An isoleucine on a helix of the target, a hydrolase from Gammaproteobacteria, sat among the greasy side chains of a 91-residue minibinder. Charged residues flanked it, and a tryptophan lay on a neighboring strand.

Target sequence: MKSPQLIDAHNALVAVIDIQEKLLPAIHNAEQLVERTEWLLNVATDLGVPVWFTEQYPQGLGHTVPALSKHISKANTVEKSHFSAWQSSEFQKMLRITERQQIVLVGMETHVCVLQTALDLKHFGFEVFVVNDAVSSRTPESKQTALARLEREGVHIVNAEMVTFEWLHDSANPKFKHISKTYLR

Starting binder: ERERRRRARRLAEEMLENGFPFDDDDLDDERSAEVIDALLVLGEESGDPELRFLARLVVFLLEQGMSPERIVRRMRRFFEEFLEERRERRR

The two are predicted to dock like this:
């Protein structure tokens, strides 16, 4: 029996916040943000962890970037106008129907939509994990201020490898050899 | 295929008037598949954005490998909420 503080692949959901075409060019380390996000989504998909996307006003800001398109279906994207994804009734219904209590957040901007989503989720009883190497803002200072605030509020700051190894839990996991060979080398 | 779709349309119309046709304890594989087909028809054919979203939830749960019976059990509450909200909007 593992600690309830570890992320469990059967209780986790990855929410990808607003990695959109017209927002991305202004983001610090945008290329790395996209690469790390794609890496984690590949792992999540291979381990059966559900993935959902949000898009802020996509009519004006474009859709989720093409690099992530293999993880996008018509079924797993929610449009929103609030900065917090929680304020979308569709996002709330998705969380209710999946019954997942550990919410792994990636995306942008760390100090706006990620911050507000994380704090709302924490307030409403979810266990929230923000993936440090898969979130970003226009400046590194805004990101770091947001992460410090989130940590003080009980949101867990993690990185993508921490999430992956916690999901695998045991090197005897039948998926471990595949994940290690494909992603950890 | 055509016959399955016609049955789904009939059930979808009944569900809009009367709610889900089976209690959770009365579900089996066939009944669960029928309710799923009806929810998908409602999302495709009704023009209602809420029904499209509920159908998207059904598709998502299928993609996750959830059994049809579990999907129907989870969707019941959401569909009942939709019907309550729909009645309130039409008044």
């Amino acid at each position: 029996m593992k600690s309830p503080q570890l992320i469990d692949a059967h209780n986790a959901l990855v929410a990808v916040i607003d990695i959109q075409e017209k927002l991305l060019p202004a983001i610090h380390n945008a290329e790395q943000l996209v690469e790390r996000t794609e890496w984690l989504l590949n792992v999540a998909t291979d381990l059966g962890v559900p993935v959902w996307f949000t898009e802020q006003y996509p009519q004006g800001l474009g859709h989720t970037v093409p690099a992530l398109s293999k993880h996008i279906s018509k079924a797993n994207t929610v449009e929103k106008s609030h900065f917090s994804a929680w304020q979308s009734s569709e996002f709330q219904k998705m969380l209710r129907i999946t019954e997942r209590q550990q919410i792994v957040l990636v995306g942008m901007e760390t100090h706006v939509c990620v911050l507000q989503t994380a704090l709302d989720l924490k307030h409403f009883g979810f266990e929230v994990f923000v993936v440090n190497d898969a979130v970003s803002s226009r400046t590194p200072e805004s990101k770091q201020t947001a992460l410090a605030r989130l940590e003080r509020e009980g949101v867990h700051i993690v990185n993508a490898e921490m999430v992956t190894f916690e999901w695998l839990h045991d090197s005897a996991n039948p998926k471990f050899k595949h994940i290690s060979k494909t992603y950890l080398r | 295929e055509r016959e399955r779709r016609r049955r789904a349309r009939r059930l979808a119309e009944e569900m809009l008037e009367n709610g889900f046709p089976f209690d959770d304890d009365d579900l089996d594989d066939e009944r669960s598949a029928e309710v799923i087909d009806a929810l998908l028809v409602l999302g495709e054919e009704s023009g209602d954005p809420e029904l499209r979203f509920l159908a998207r939830l059904v598709v998502f749960l299928l993609e996750q490998g959830m059994s049809p019976e579990r999907i129907v059990r989870r969707m019941r509450r959401f569909f009942e909420e939709f019907l309550e909200e729909r009645r309130e909007r039409r008044r």

All the structures and outcomes here were computed, and none was measured in a lab.

That isoleucine was the target's I97. In the starting model it met L57 and L61 from the binder's third helix, and R74, M75 and F78 from its fourth. The binder's F60 rested against the target's P50, W52, N76 and T98. Around the edge, the binder's R56, R74 and E81 formed salt bridges with the target's E90, E99 and R96, respectively.

A script chose the binder mutations. Each variant was built on the best design so far, the parent, and compared with it.

The first change was F78Y, and the predicted hold on the target was looser. Tyrosine touched the target's K93, R96 and I97 just as phenylalanine had, so the contacts did not explain the loss. The added hydroxyl may have been awkward to accommodate so near the nonpolar I97. The parent kept F78.

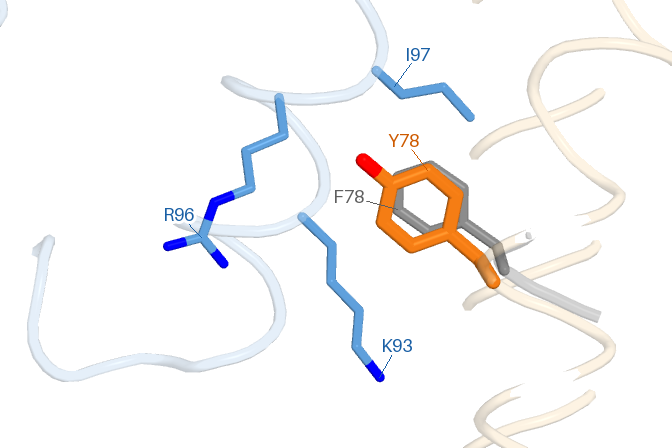
F78Y beside the target's K93, R96 and I97, with the old side chain gray, the new one orange and target residues blue, as in all the close-ups. The close-ups each come from a single predicted structure, whose polar contacts are dashed; the discussion ignores those that don't recur across predictions.

When introduced into the binder, R74K had little effect on predicted binding. Lysine preserved the hydrogen bond to the backbone of the target's I97 and the salt bridge with E99, although packing against E99 went, as did the binder's M75 contact with I97. Another long, positive side chain apparently served about as well. R74 stayed.

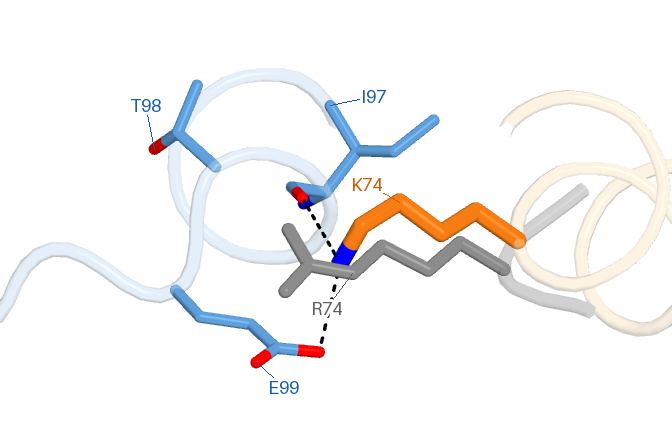
R74K with the target's I97, T98 and E99.

With F53I+R56F+F60Y+F78L in place, the binder fell far short of the parent in predicted binding. The model could not settle on how it docked, leaving no new contacts to read. Phenylalanine at 56 could not supply arginine's salt bridge to the target's E90, and tyrosine at 60 brought a hydroxyl to a largely nonpolar patch. Either might have hurt, but no single mutation could be blamed, and the set was dropped.

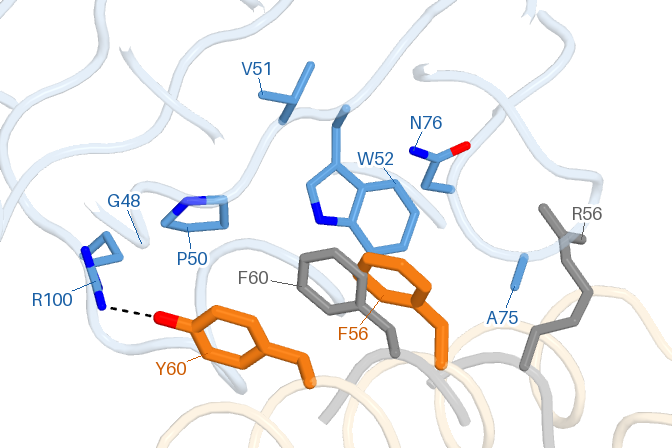
R56F and F60Y near the target's G48, P50, V51, W52, A75, N76 and R100.

The binder was next changed by L57Q, and a large impairment in predicted binding followed. Leucine had nestled against the target's M94 and I97. Glutamine still reached I97 and touched W52, but lost M94. The binder's R56 also lost its hydrogen bond to the backbone of the target's K74, and the binder's F78 came away from K93. A polar amide was probably costly in so greasy a spot. L57 was retained.

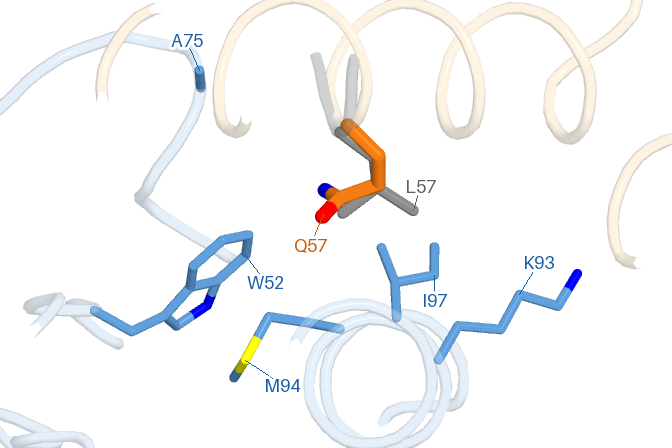
L57Q among the target's W52, A75, K93, M94 and I97.

Then came E50Y+L57D+M75V+E81Y, and the predicted hold was far looser. No reliable docked arrangement emerged. In the parent, the binder's E50 had no steady partner, L57 and M75 touched the target's I97, and E81 paired with R96. Burying a charge at 57 was a plausible culprit, given the glutamine result, but the shorter side chain at 75 or the missing charge at 81 could also have mattered. None was kept.

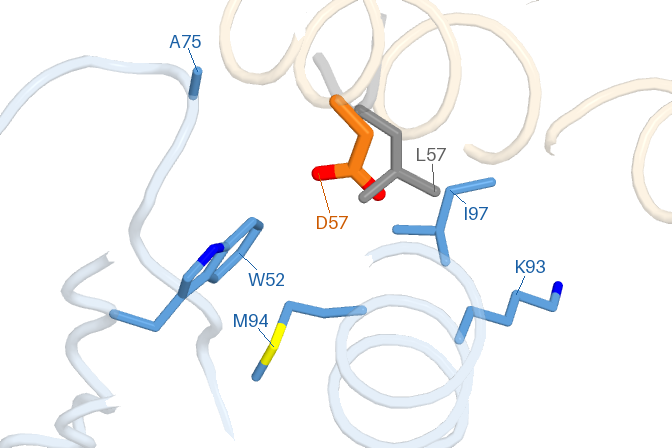
L57D, with the variant laid onto the parent's pose, among the target's W52, A75, K93, M94 and I97.

Introducing F53D left predicted binding about where it was. Phenylalanine had leaned on the target's E90 and K93. Aspartate touched only E90, putting like charges close together, and the binder's L57 lost contact with I97. The contacts looked worse than the outcome, which suggested that the ring at 53 was dispensable. The parent was unchanged.

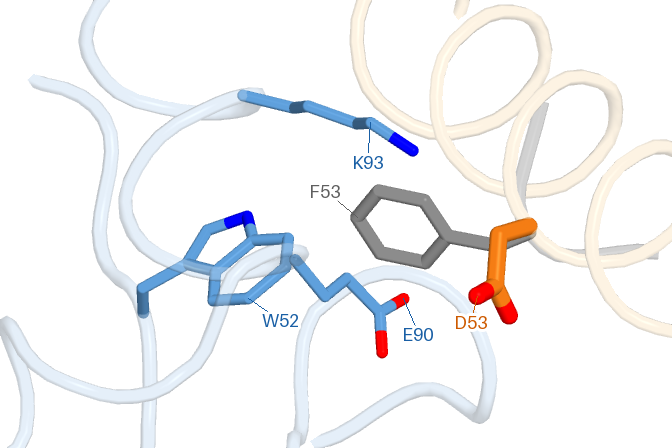
F53D near the target's W52, E90 and K93.

With R56K in place, the binder outperformed the parent in the prediction. Lysine kept the salt bridge with the target's E90 and the hydrogen bond to the T77 backbone. It gave up the bond to the backbone of the target's K74, but now lay against W52 and A75, and the binder's F60 reached A75 too. The slimmer side chain may have allowed a closer fit while keeping the charge. This variant became the parent.

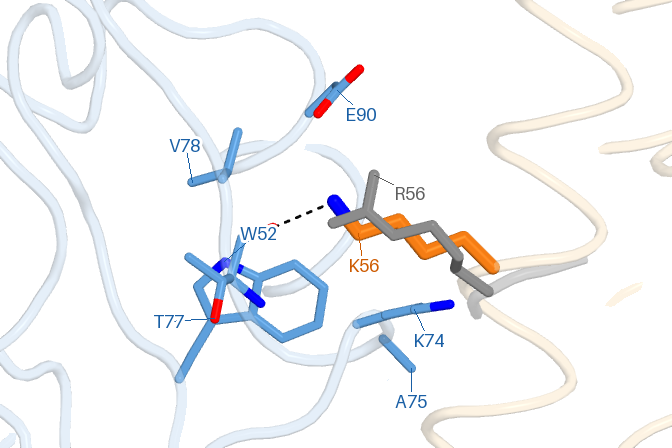
R56K with the target's W52, K74, A75, T77, V78 and E90.

The next mutation was F53I, and what followed was an enhancement of predicted binding. Isoleucine touched the target's E90 but, unlike phenylalanine, not K93. Its neighbors made new contacts, the binder's K56 packing against E90 and L57 against K93. A smaller nonpolar residue perhaps let the helix settle without the charge clash that aspartate had brought. F53I was carried forward.

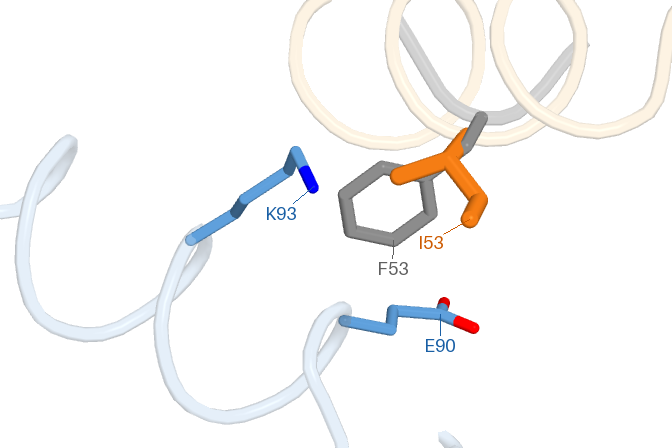
F53I beside the target's E90 and K93.

With the change R74M, the modelled hold became looser. In this parent, arginine hydrogen-bonded to the backbone of the target's I97 and T98 and formed a salt bridge with E99. Methionine still lay against I97 and E99 but made none of those polar links, suggesting that length and packing alone were not enough. R74 remained.

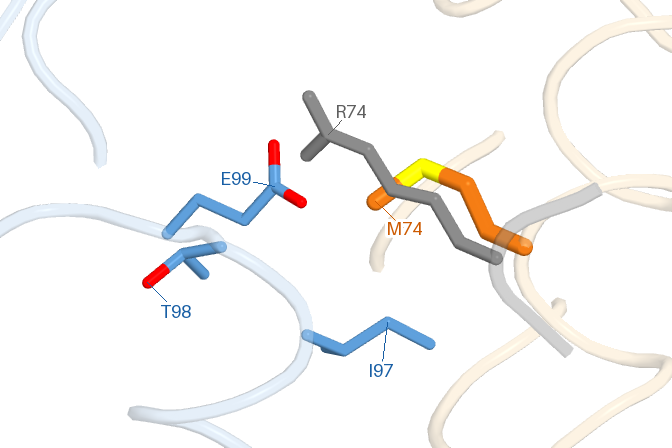
R74M with the target's I97, T98 and E99.

Putting D23P into the binder made no real difference to predicted binding. The position lay in a loop, and neither residue had steady contact with the target. Proline restricts the backbone, but any such effect did not show in the outcome, and it was not adopted.

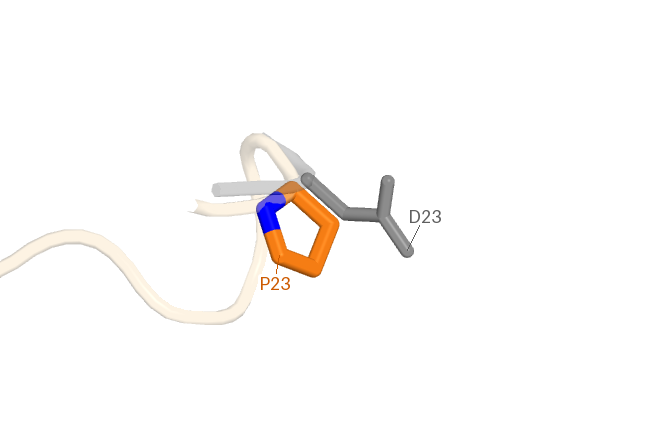
D23P, with no target residue close enough to draw.

Carrying R90Q, the binder roughly matched the parent's predicted binding. This position on the binder's fourth helix had no lasting contact with the target before or after, so its charge presumably mattered little. The parent stood.

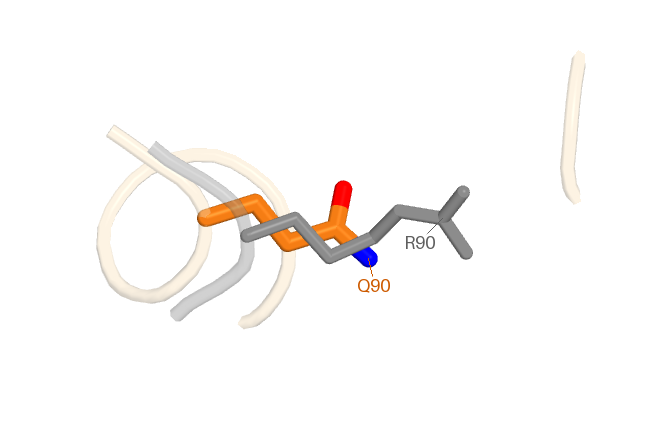
R90Q, with no target residue in range to draw.

The binder was changed by R77E, with no net effect on predicted binding. Arginine had sat close to the target's R96, positive beside positive, and glutamate turned that into a salt bridge. The contacts did not explain why this brought no gain, though exposed ion pairs often earn little because water competes for both partners. R77 stayed in the parent.

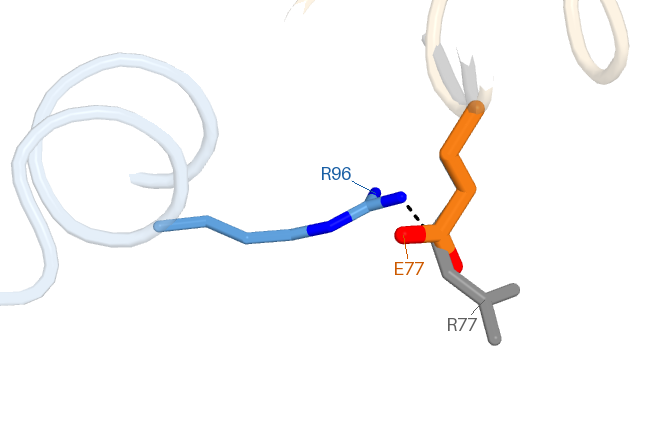
R77E facing the target's R96.

The next change was E81Q, and the predicted hold loosened. Glutamate had formed a salt bridge with the target's R96, whereas glutamine, similar in size but neutral, only grazed it. The charge seemed to be what counted, so two positions facing the same arginine need not be equally valuable. E81 was kept.

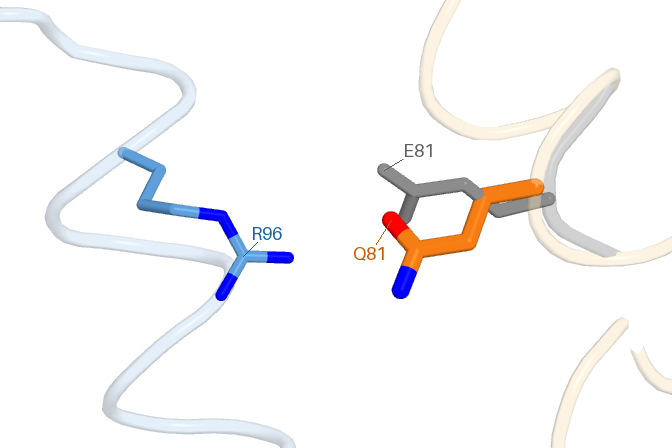
E81Q facing the target's R96.

When introduced, R74N impaired predicted binding. Asparagine kept a contact with the target's I97 but lost both the backbone hydrogen bonds and the link to E99. Taken with lysine and methionine, this suggested that the position needed reach and positive charge together. Arginine stayed again.

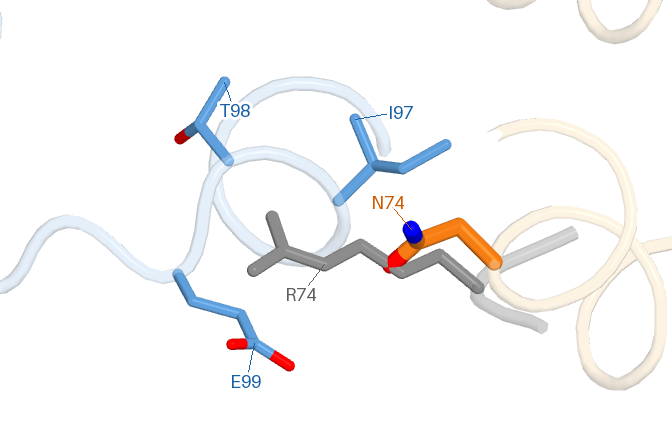
R74N with the target's I97, T98 and E99.

With F78Y in place, now on the parent carrying K56 and I53, the binder underperformed in the prediction. Tyrosine touched the target's R96 and I97 but this time lost K93. The same outcome on different parents strengthened the inference that the hydroxyl suited this spot poorly. It was set aside.

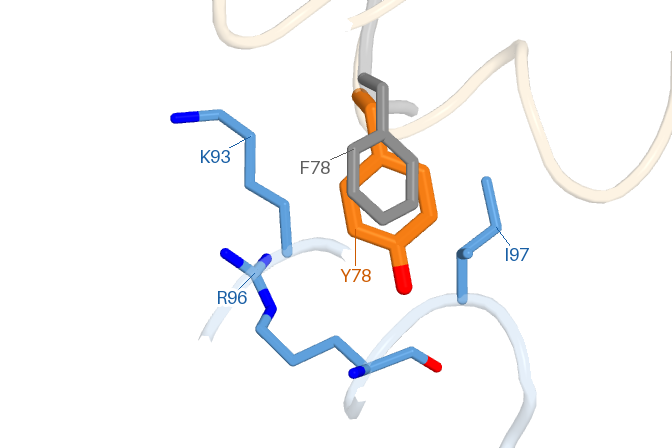
F78Y on the newer parent, beside the target's K93, R96 and I97.

The binder was then changed by R52Q+I53M+R77E+F78L, and predicted binding was enhanced. Position 52 had no steady target contact either way. Methionine at 53 added the target's K93 to the existing E90 contact, and glutamate at 77 replaced repulsion from R96 with a salt bridge. Leucine at 78 kept K93 and I97 while letting go of R96.

Elsewhere, the binder's F60 gained the target's M94, and the binder's E50 lost a salt bridge it had by then formed with K93. R77E alone had made little difference, so the gain probably involved the other mutations or their combination, but none could be singled out. All four were carried forward.

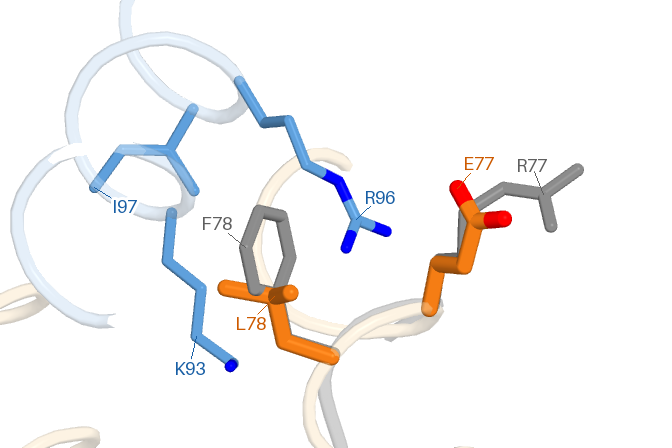
F78L and R77E with the target's K93, R96 and I97.

The change G47D left the predicted hold neither tighter nor looser. Neither residue at this binder loop position made steady contact with the target, so the new charge had no evident partner there. Glycine was retained.

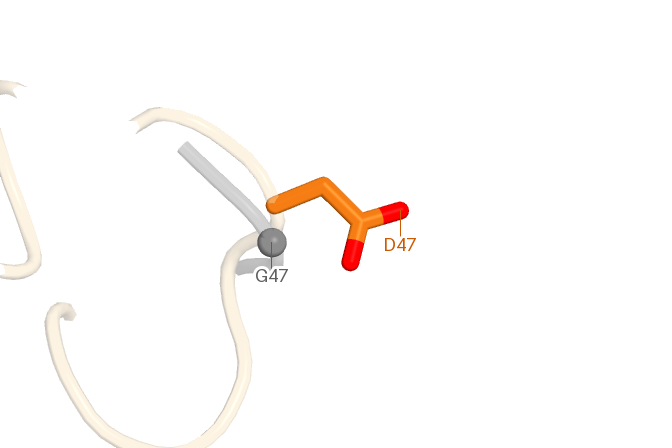
G47D, with no target residue near enough to draw.

Introducing V59I had no appreciable effect on predicted binding. Both side chains rested on the target's A75, and isoleucine's extra carbon found no new partner. The parent kept valine.

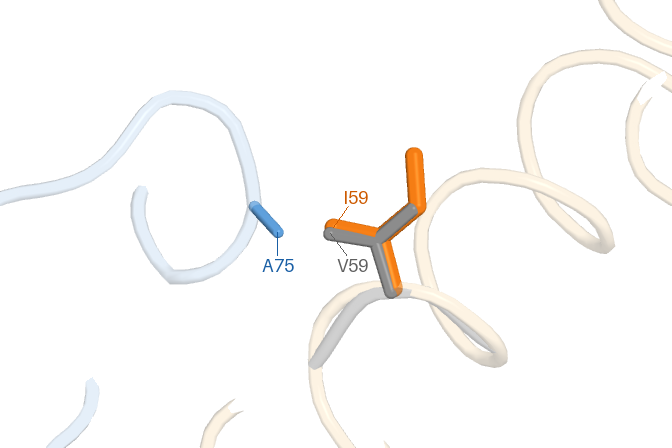
V59I beside the target's A75.

The best design overall was therefore the starting binder with R52Q+F53M+R56K+R77E+F78L. Its modelled interface was confident, and its predicted binding was far better than at the start.

Final binder: ERERRRRARRLAEEMLENGFPFDDDDLDDERSAEVIDALLVLGEESGDPELQMLAKLVVFLLEQGMSPERIVRRMRELFEEFLEERRERRR

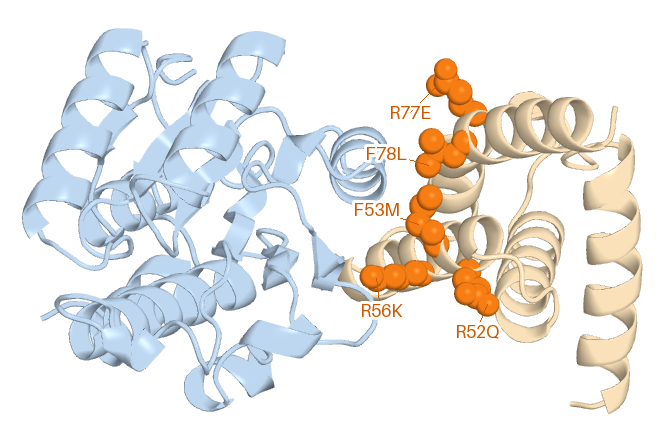
The whole final complex, with the target pale blue, the binder pale orange and the side chains that differ from the start as orange spheres.

The predictions favored a nonpolar center on this target. The binder's L57 covered the target's M94 and I97, with L61, M75 and L78 also gathered around I97 and F60 spanning W52, A75 and M94. Leucine at 57 was the best supported of these, since 60 and 75 were changed only in groups and 61 never was. At 78, phenylalanine or leucine featured in the favored designs. At 53, isoleucine beat phenylalanine, and methionine served in the final combination.

Around that center, the predictions favored charges matched to the target: lysine at binder position 56 for E90 and the T77 backbone, arginine or lysine at 74 for E99 and the I97 backbone, and glutamate at 81 for R96. Glutamate at 77 also paired with R96 but offered no clear gain alone, and neither did the single mutations away from the interface. The choices to avoid, by these predictions, were a polar residue at 57, tyrosine at 78, and neutral replacements at 74 or 81.